# A minibinder for a STAS/SEC14 domain-containing protein

The target is a STAS/SEC14 domain-containing protein from Gammaproteobacteria.

Target sequence: MNSIQMVGWPVVTVSFNRPASDDDARQWLVDLSGLLAREQPFSLIIQAKPNSEFSPEARRELGLWFKENRITLGAFCRGIARVVLSEEEGDRVVSDNMKKAMPFPMVSCLDFDQARDWAIERCHQTIA

Starting binder sequence: SNLFDEFSDAEIKVIIFLAFGEGDKEEAKEKLNMTDEEFDKYYDILKEKGKEFMKEFDDFLFS

Predicted complex (target, then binder):
């Protein structure tokens, strides 16, 4: 099982399954850039297992990737839904600071089906 | 109390810009409309807010 799995389009599901090697994290950043290169609307669903993580170096690289791509993300990413196990977890990980800072809507959802329905709607609103 | 409540949307964008990179002081000064003196006074606060935001960003992905 890959540490990071990314599947689907234009609703893209990203699953963090276990600690990522730096090579896996870097490949994921390449794959994220590939989504942006399509220049078409998409939305993300994030699922994370409790023991998933990046190394400090991989986190720094993700931050630099985000800084470089923030404008393009605002143009094409229609929203990100984080799947959580409780409303308390959702309030913690999709914080008010996070929602205010991001160039796209963010929500937490108690299960995958809710996240999928939300993400589908986000992809259609700017087209309709 | 939310640390970002003390900053405008433009300042938050600059804090995020500084959080994810290095050496962007001149761009930050322009966007915040600050003199060198004003910027130097607040520089460590803006960098610290960027570090705090990066931690929240990491928690969002991995919690």
């Amino acid at each position: 099982m890959n540490s990071i799995q990314m599947v689907g389009w234009p609703v893209v599901t990203v699953s963090f399954n276990r600690p990522a090697s730096d090579d896996d994290a870097r490949q994921w950043l390449v794959d994220l850039s590939g989504l942006l290169a399509r220049e078409q609307p998409f939305s993300l669903i994030i699922q994370a297992k409790p023991n998933s993580e990046f190394s400090p170096e991989a986190r720094r690289e993700l931050g630099l990737w985000f800084k470089e791509n923030r404008i393009t993300l605002g143009a094409f990413c229609r929203g990100i839904a984080r799947v959580v196990l409780s409303e308390e977890e959702g309030d913690r990980v999709v914080s008010d600071n996070m929602k205010k800072a991001m160039p796209f809507p963010m929500v937490s959802c108690l299960d995958f089906d809710q996240a999928r329905d939300w993400a589908i709607e986000r992809c259609h609103q700017t087209i309709a | 109390s939310n640390l970002f409540d003390e900053f405008s949307d433009a300042e938050i964008k600059v804090i995020i810009f500084l959080a994810f990179g290095e050496g962007d002081k001149e761009e930050a000064k322009e966007k915040l409309n600050m003199t060198d003196e004003e910027f130097d006074k607040y520089y460590d606060i803006l960098k610290e807010k960027g570090k705090e935001f990066m931690k929240e960003f990491d928690d969002f992905l991995f919690s």

All structures and binding effects described here are computed, and none is measured.

## The first helix and the N-terminal loop

The F17W and D24Y variant is predicted to leave the binder about as able to bind the target as before. In the binder's first helix, tryptophan rests against target K67 just as phenylalanine does, so the larger ring seems to add little. Binder loop position 24 loses a faint contact with the same lysine. The starting design remains the running best.

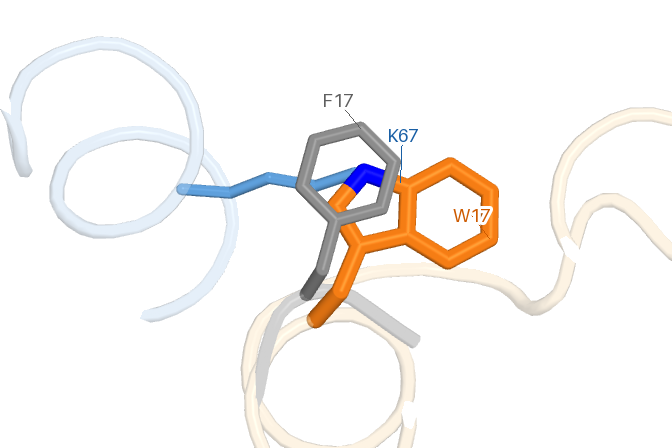
F17W beside target K67, with the old side chain gray, the new one orange and the target blue. These views use one predicted model apiece and draw its polar contacts as dashes; the text follows the consensus of the predictions, so the two can differ.

Here is what F17I with D59K is expected to do: raise affinity. The smaller I17 only grazes target K67. In the binder's third helix, K59 keeps light contact with target R82 and V93 and also brushes R92. Binder L61 now meets target W28, a hydrophobic contact that may contribute. Both replacements carry forward.

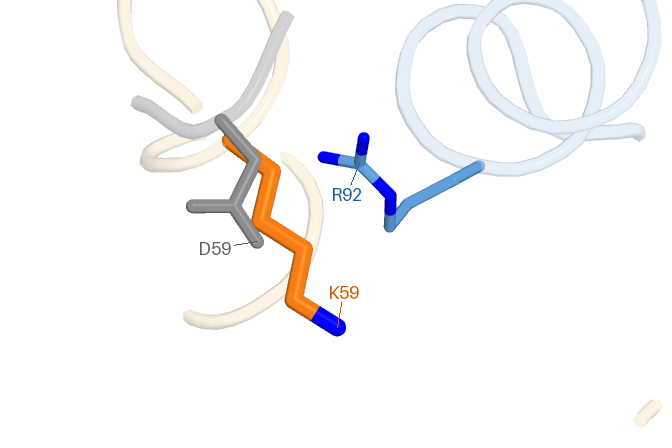
D59K beside target R92.

The next trial examines F4E with K59V. Predicted binding is diminished. In the binder's N-terminal loop, F4 lies against target N97, K100 and A101, whereas glutamate merely skims K100. V59 sits more firmly on target R92 and V93, but binder F57 and L61 lose contacts with target aromatic rings. Lost hydrophobic contact plausibly outweighs the gains, and neither replacement is kept.

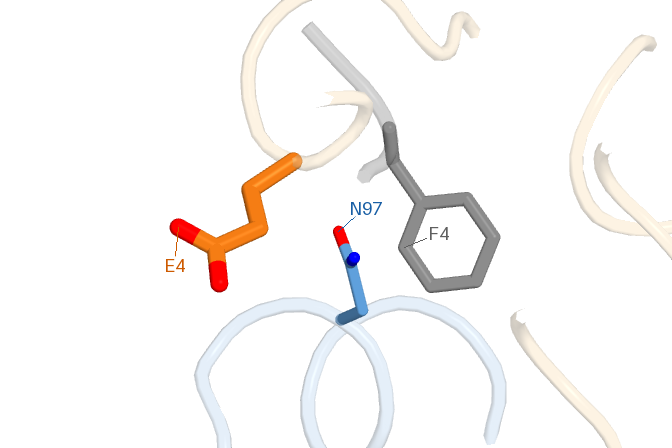
F4E near target N97, with the old binder laid onto the new pose.

Consider L3F with K13E. Relative to the running best, modelled affinity is raised. Binder F3 retains leucine's contact and backbone hydrogen bond with target N97, while position 13, in the first helix, has no steady partner before or after. Nearby, binder N2 reaches target D96 and binder F4 gains a backbone hydrogen bond to target N97, suggesting a better seated loop. Both replacements are kept.

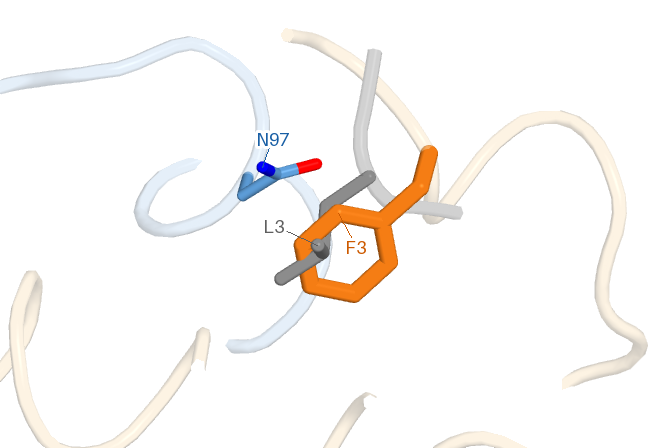
L3F beside target N97.

The model's output for I12L with E13G is greatly impaired binding. Binder I12 touches target A101 beforehand, but the variant cannot be placed reliably, so its contacts are unknown. Glycine tends to destabilize helices, and leucine differs in shape from isoleucine; either could disturb the first helix. The running best stands.

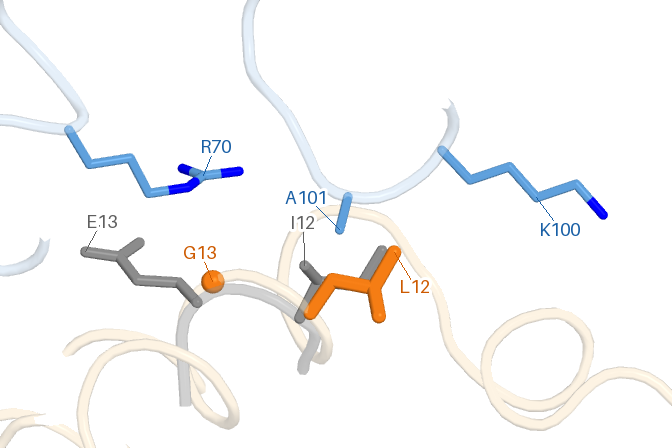
I12L and E13G with target R70, K100 and A101.

## Hydrophobic contacts and their charged borders

The F20V and F60L variant is predicted to be less able to bind the target. In the binder's third helix, F60 nestles among target I46, I80, R82, V94, M98 and M106. Leucine keeps only the M106 contact and the backbone hydrogen bond to R82. In the first helix, V20 trades target F66 for L64. The smaller side chains probably fill these sites less well, and both are dropped.

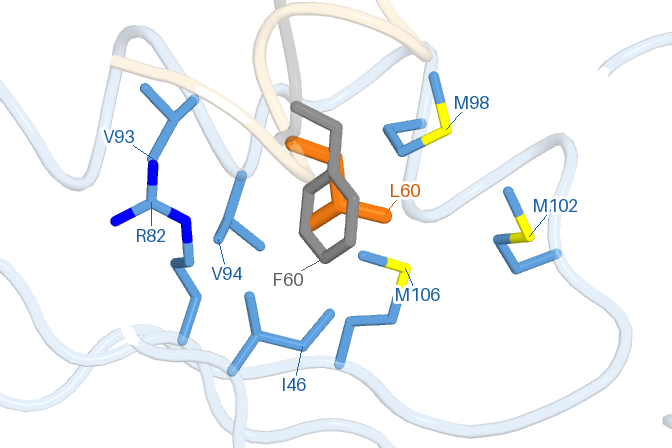
F60L among target I46, R82, V93, V94, M98, M102 and M106.

Here is what F4L with V14A does in the model: it raises affinity. Binder L4 preserves the contacts with target N97, K100 and A101, so they need no aromatic ring. Position 14 stays clear of the target, but its helix neighbour E13 gains a salt bridge to target R70, which may help. Both replacements join the running best.

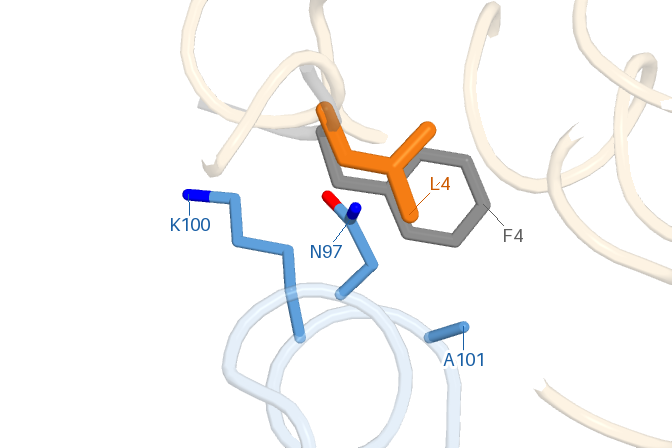
F4L with target N97, K100 and A101.

Now L4R with D24M is examined. Computed binding is sharply diminished. Arginine gives up all of L4's contacts, including the backbone hydrogen bond to target N97. Binder D24 by now forms a salt bridge with target K67, which neutral methionine cannot maintain. Either loss could matter, and the pair is discarded.

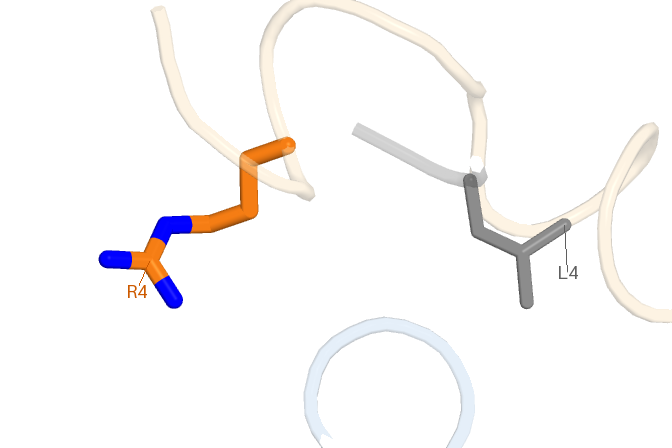
L4R, with the old binder laid onto the new pose.

Consider D5E with M34L, both in binder loops. Predicted affinity is raised over the running best. The salt bridge from D5 to target K100 dwindles to a glancing contact, and position 34 has no steady partner in either form. These local changes do not explain the gain, although binder I16 regains target F66 and K67 while leaving A101. Both replacements carry forward.

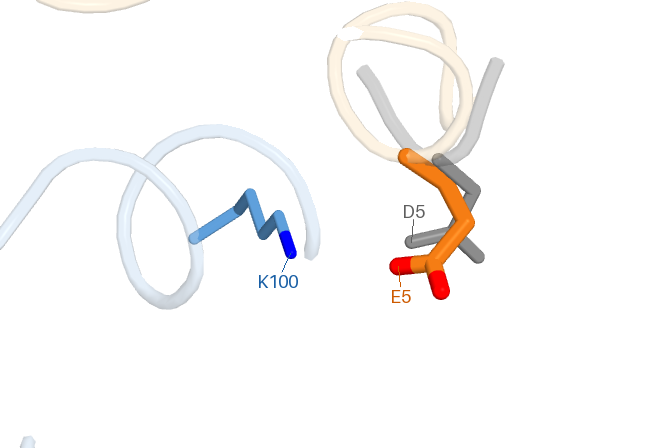
D5E beside target K100.

For F3Q, I16F and E22W together, the model reports severely impaired binding. Beforehand, binder F3 rests on target N97, binder I16 meets target F66, K67 and R70, and binder E22 forms a salt bridge with target R60. No dependable pose emerges afterwards. Crowding at position 16, the lost charge and the lost ring are all possible causes. None of the three is kept.

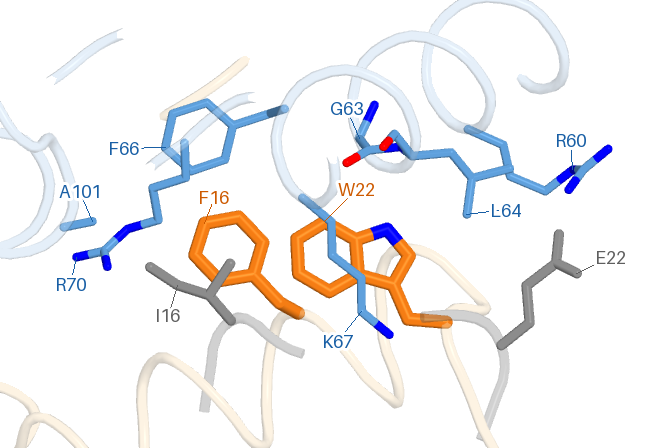
I16F and E22W with target R60, G63, L64, F66, K67, R70 and A101.

## The periphery, the C-terminal tail and the contact with target K67

The N33G, K49A and M54K variant is expected to bind the target better. Binder position 33 lies in a loop and the other two in the third helix, and none contacts the target steadily before or after. Contacts therefore offer no explanation, though an effect on the binder's own fold is conceivable. All three enter the running best.

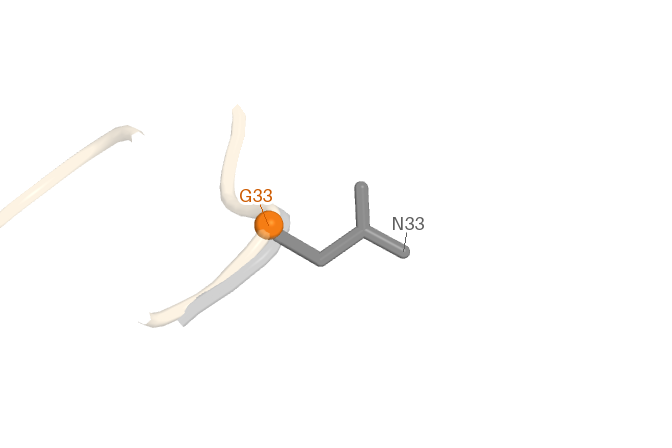
N33G in the binder.

Here is the predicted effect of I17F with L61W: lower affinity. Binder position 17 stays against target K67. In the tail, W61 keeps leucine's contacts with target F16, W28 and I46 and adds L62, but loses the backbone hydrogen bond to target R82. The bulky ring may shift the tail, though F17 could also be responsible. Both are dropped.

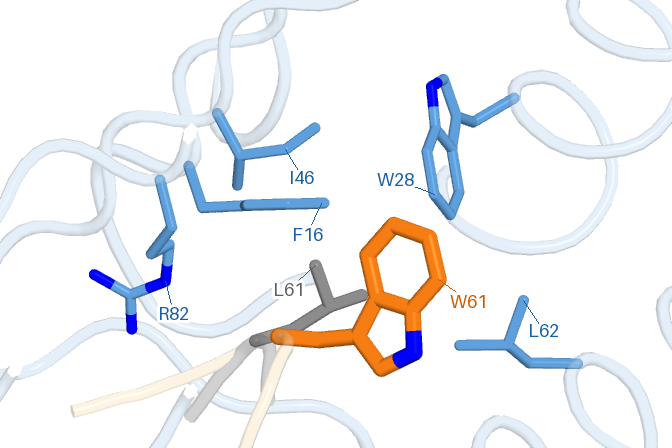
L61W among target F16, W28, I46, L62 and R82.

Next, L61P with F62D is examined. Modelled binding is essentially unaffected. Binder F62 covers target F16, S52, E53, F54 and R59, whereas aspartate puts a like charge near E53. However, binder P61 takes over most of that surface, and binder F60 reaches target F16 and W28 while losing I80 and its hydrogen bond to R82. The tail appears to compensate by rearranging. The running best is unchanged.

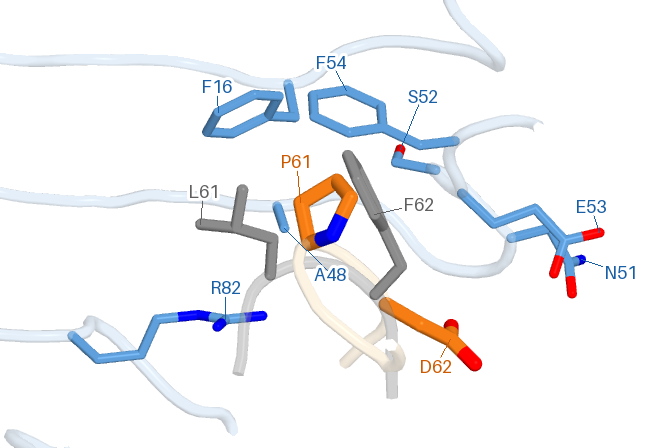
L61P and F62D with target F16, A48, N51, S52, E53, F54 and R82.

## The two ends of the binder

Consider L4F with I17F, both restoring starting residues. Relative to the running best, computed affinity is much lowered. Binder F4 still meets target N97, K100 and A101, and binder F17 still meets target K67, so the contacts do not account for the drop. Neither replacement is kept.

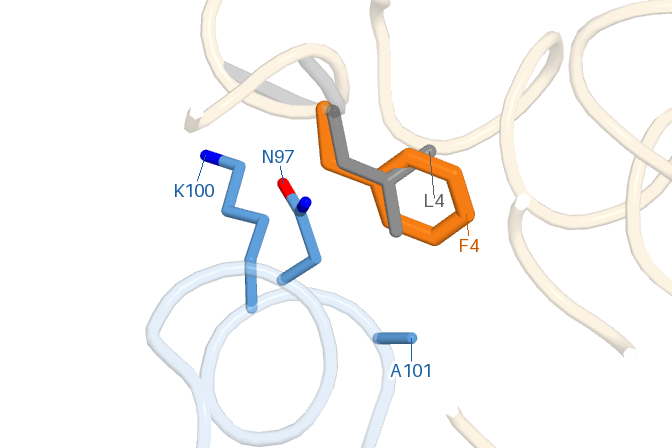
L4F with target N97, K100 and A101.

Model output for L61H with F62Y shows impaired binding. Binder H61 leaves target F16, W28 and I46 for L62. Binder Y62 hydrogen-bonds to target R59 and takes over the backbone bond to R82, but loses F16, S52 and F54. Unlike proline, histidine does not cover the vacated surface, which may explain the different result. The running best stays.

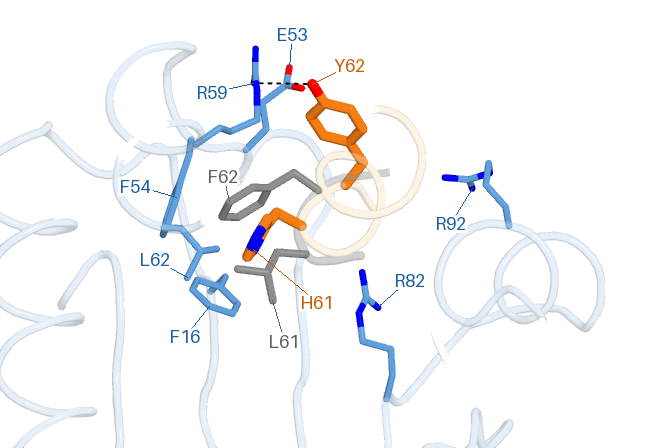
L61H and F62Y with target F16, E53, F54, R59, L62, R82 and R92.

The F3L and I17F variant is predicted to be far less able to bind the target. Binder L3 keeps the backbone hydrogen bond to target N97 but no longer lies against that residue, and binder N2 leaves target D96. Binder F17 still touches target K67, while binder I16 loses it. A looser N-terminal loop is one plausible cause, and the pair is rejected.

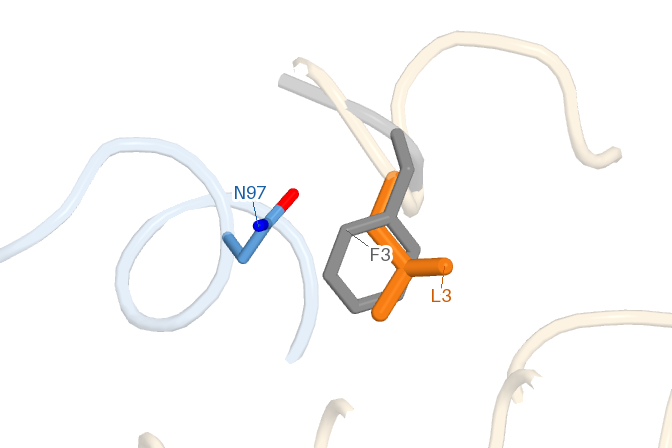
F3L beside target N97.

Here is what F3L with E13K does to predicted affinity: it lowers it greatly. Binder L3 again retains only its backbone hydrogen bond to target N97. Binder K13 brushes target R70, bringing positive charges near each other. Two large losses sharing F3L suggest that the ring matters, although neither trial isolates it. Both replacements are discarded.

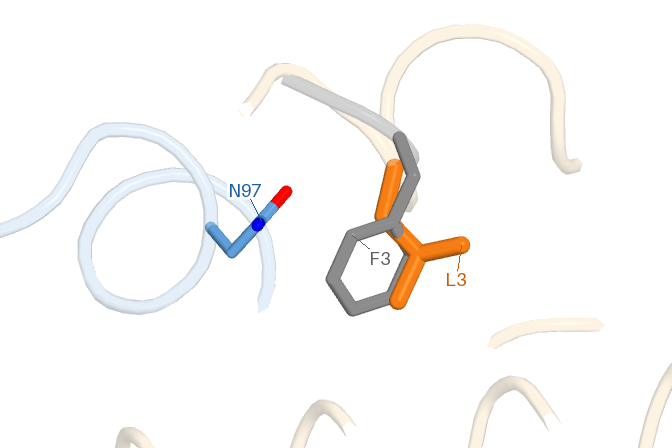
F3L shown with target N97.

## The whole interface

The overall best design comes from the N33G, K49A and M54K trial and also carries L3F, F4L, D5E, K13E, V14A, F17I, M34L and D59K. It is predicted to bind far better than the start, with a confidently modelled interface.

Final binder sequence: SNFLEEFSDAEIEAIIILAFGEGDKEEAKEKLGLTDEEFDKYYDILKEAGKEFKKEFDKFLFS

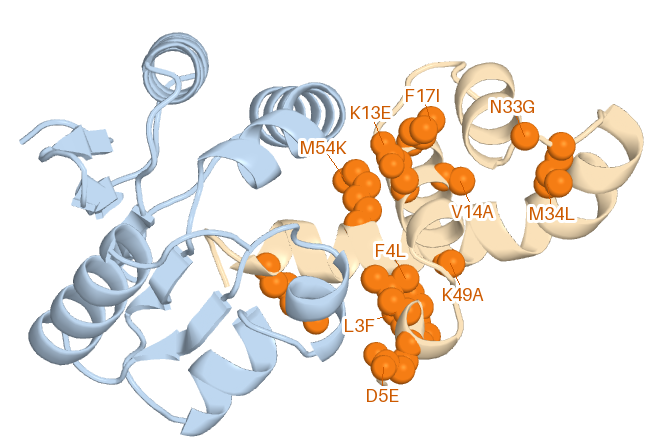
The final complex, with the target pale blue, the binder pale orange and side chains that differ from the start as orange spheres.

Because replacements come in groups, preferences at single positions are inferences. At the binder's N-terminus, the predictions favor phenylalanine at 3 and leucine at 4, both making backbone hydrogen bonds to target N97. In the first helix they favor isoleucines at 12, 16 and 17 and phenylalanine at 20, facing the target helices around F66 and A101. Acidic binder residues border this surface: E22 pairs with target R60, and D24 and E27 with target K67.

Binder F53 and F57 cover the area around target M98, and binder E56 hydrogen-bonds to target S95 and N97, though these positions are never varied. The predictions favor phenylalanine at binder position 60 for the pocket around target I46 and M106, followed by a tail that covers target F16 and F54, as L61 and F62 do.

The variants that fare worse in prediction suggest avoiding charge at binder position 4, loss of the ring at 3, 20 or 60, glycine at 13, phenylalanine at 16 or 17, tryptophan or histidine at 61, and removal of acids engaged with target R60 or K67.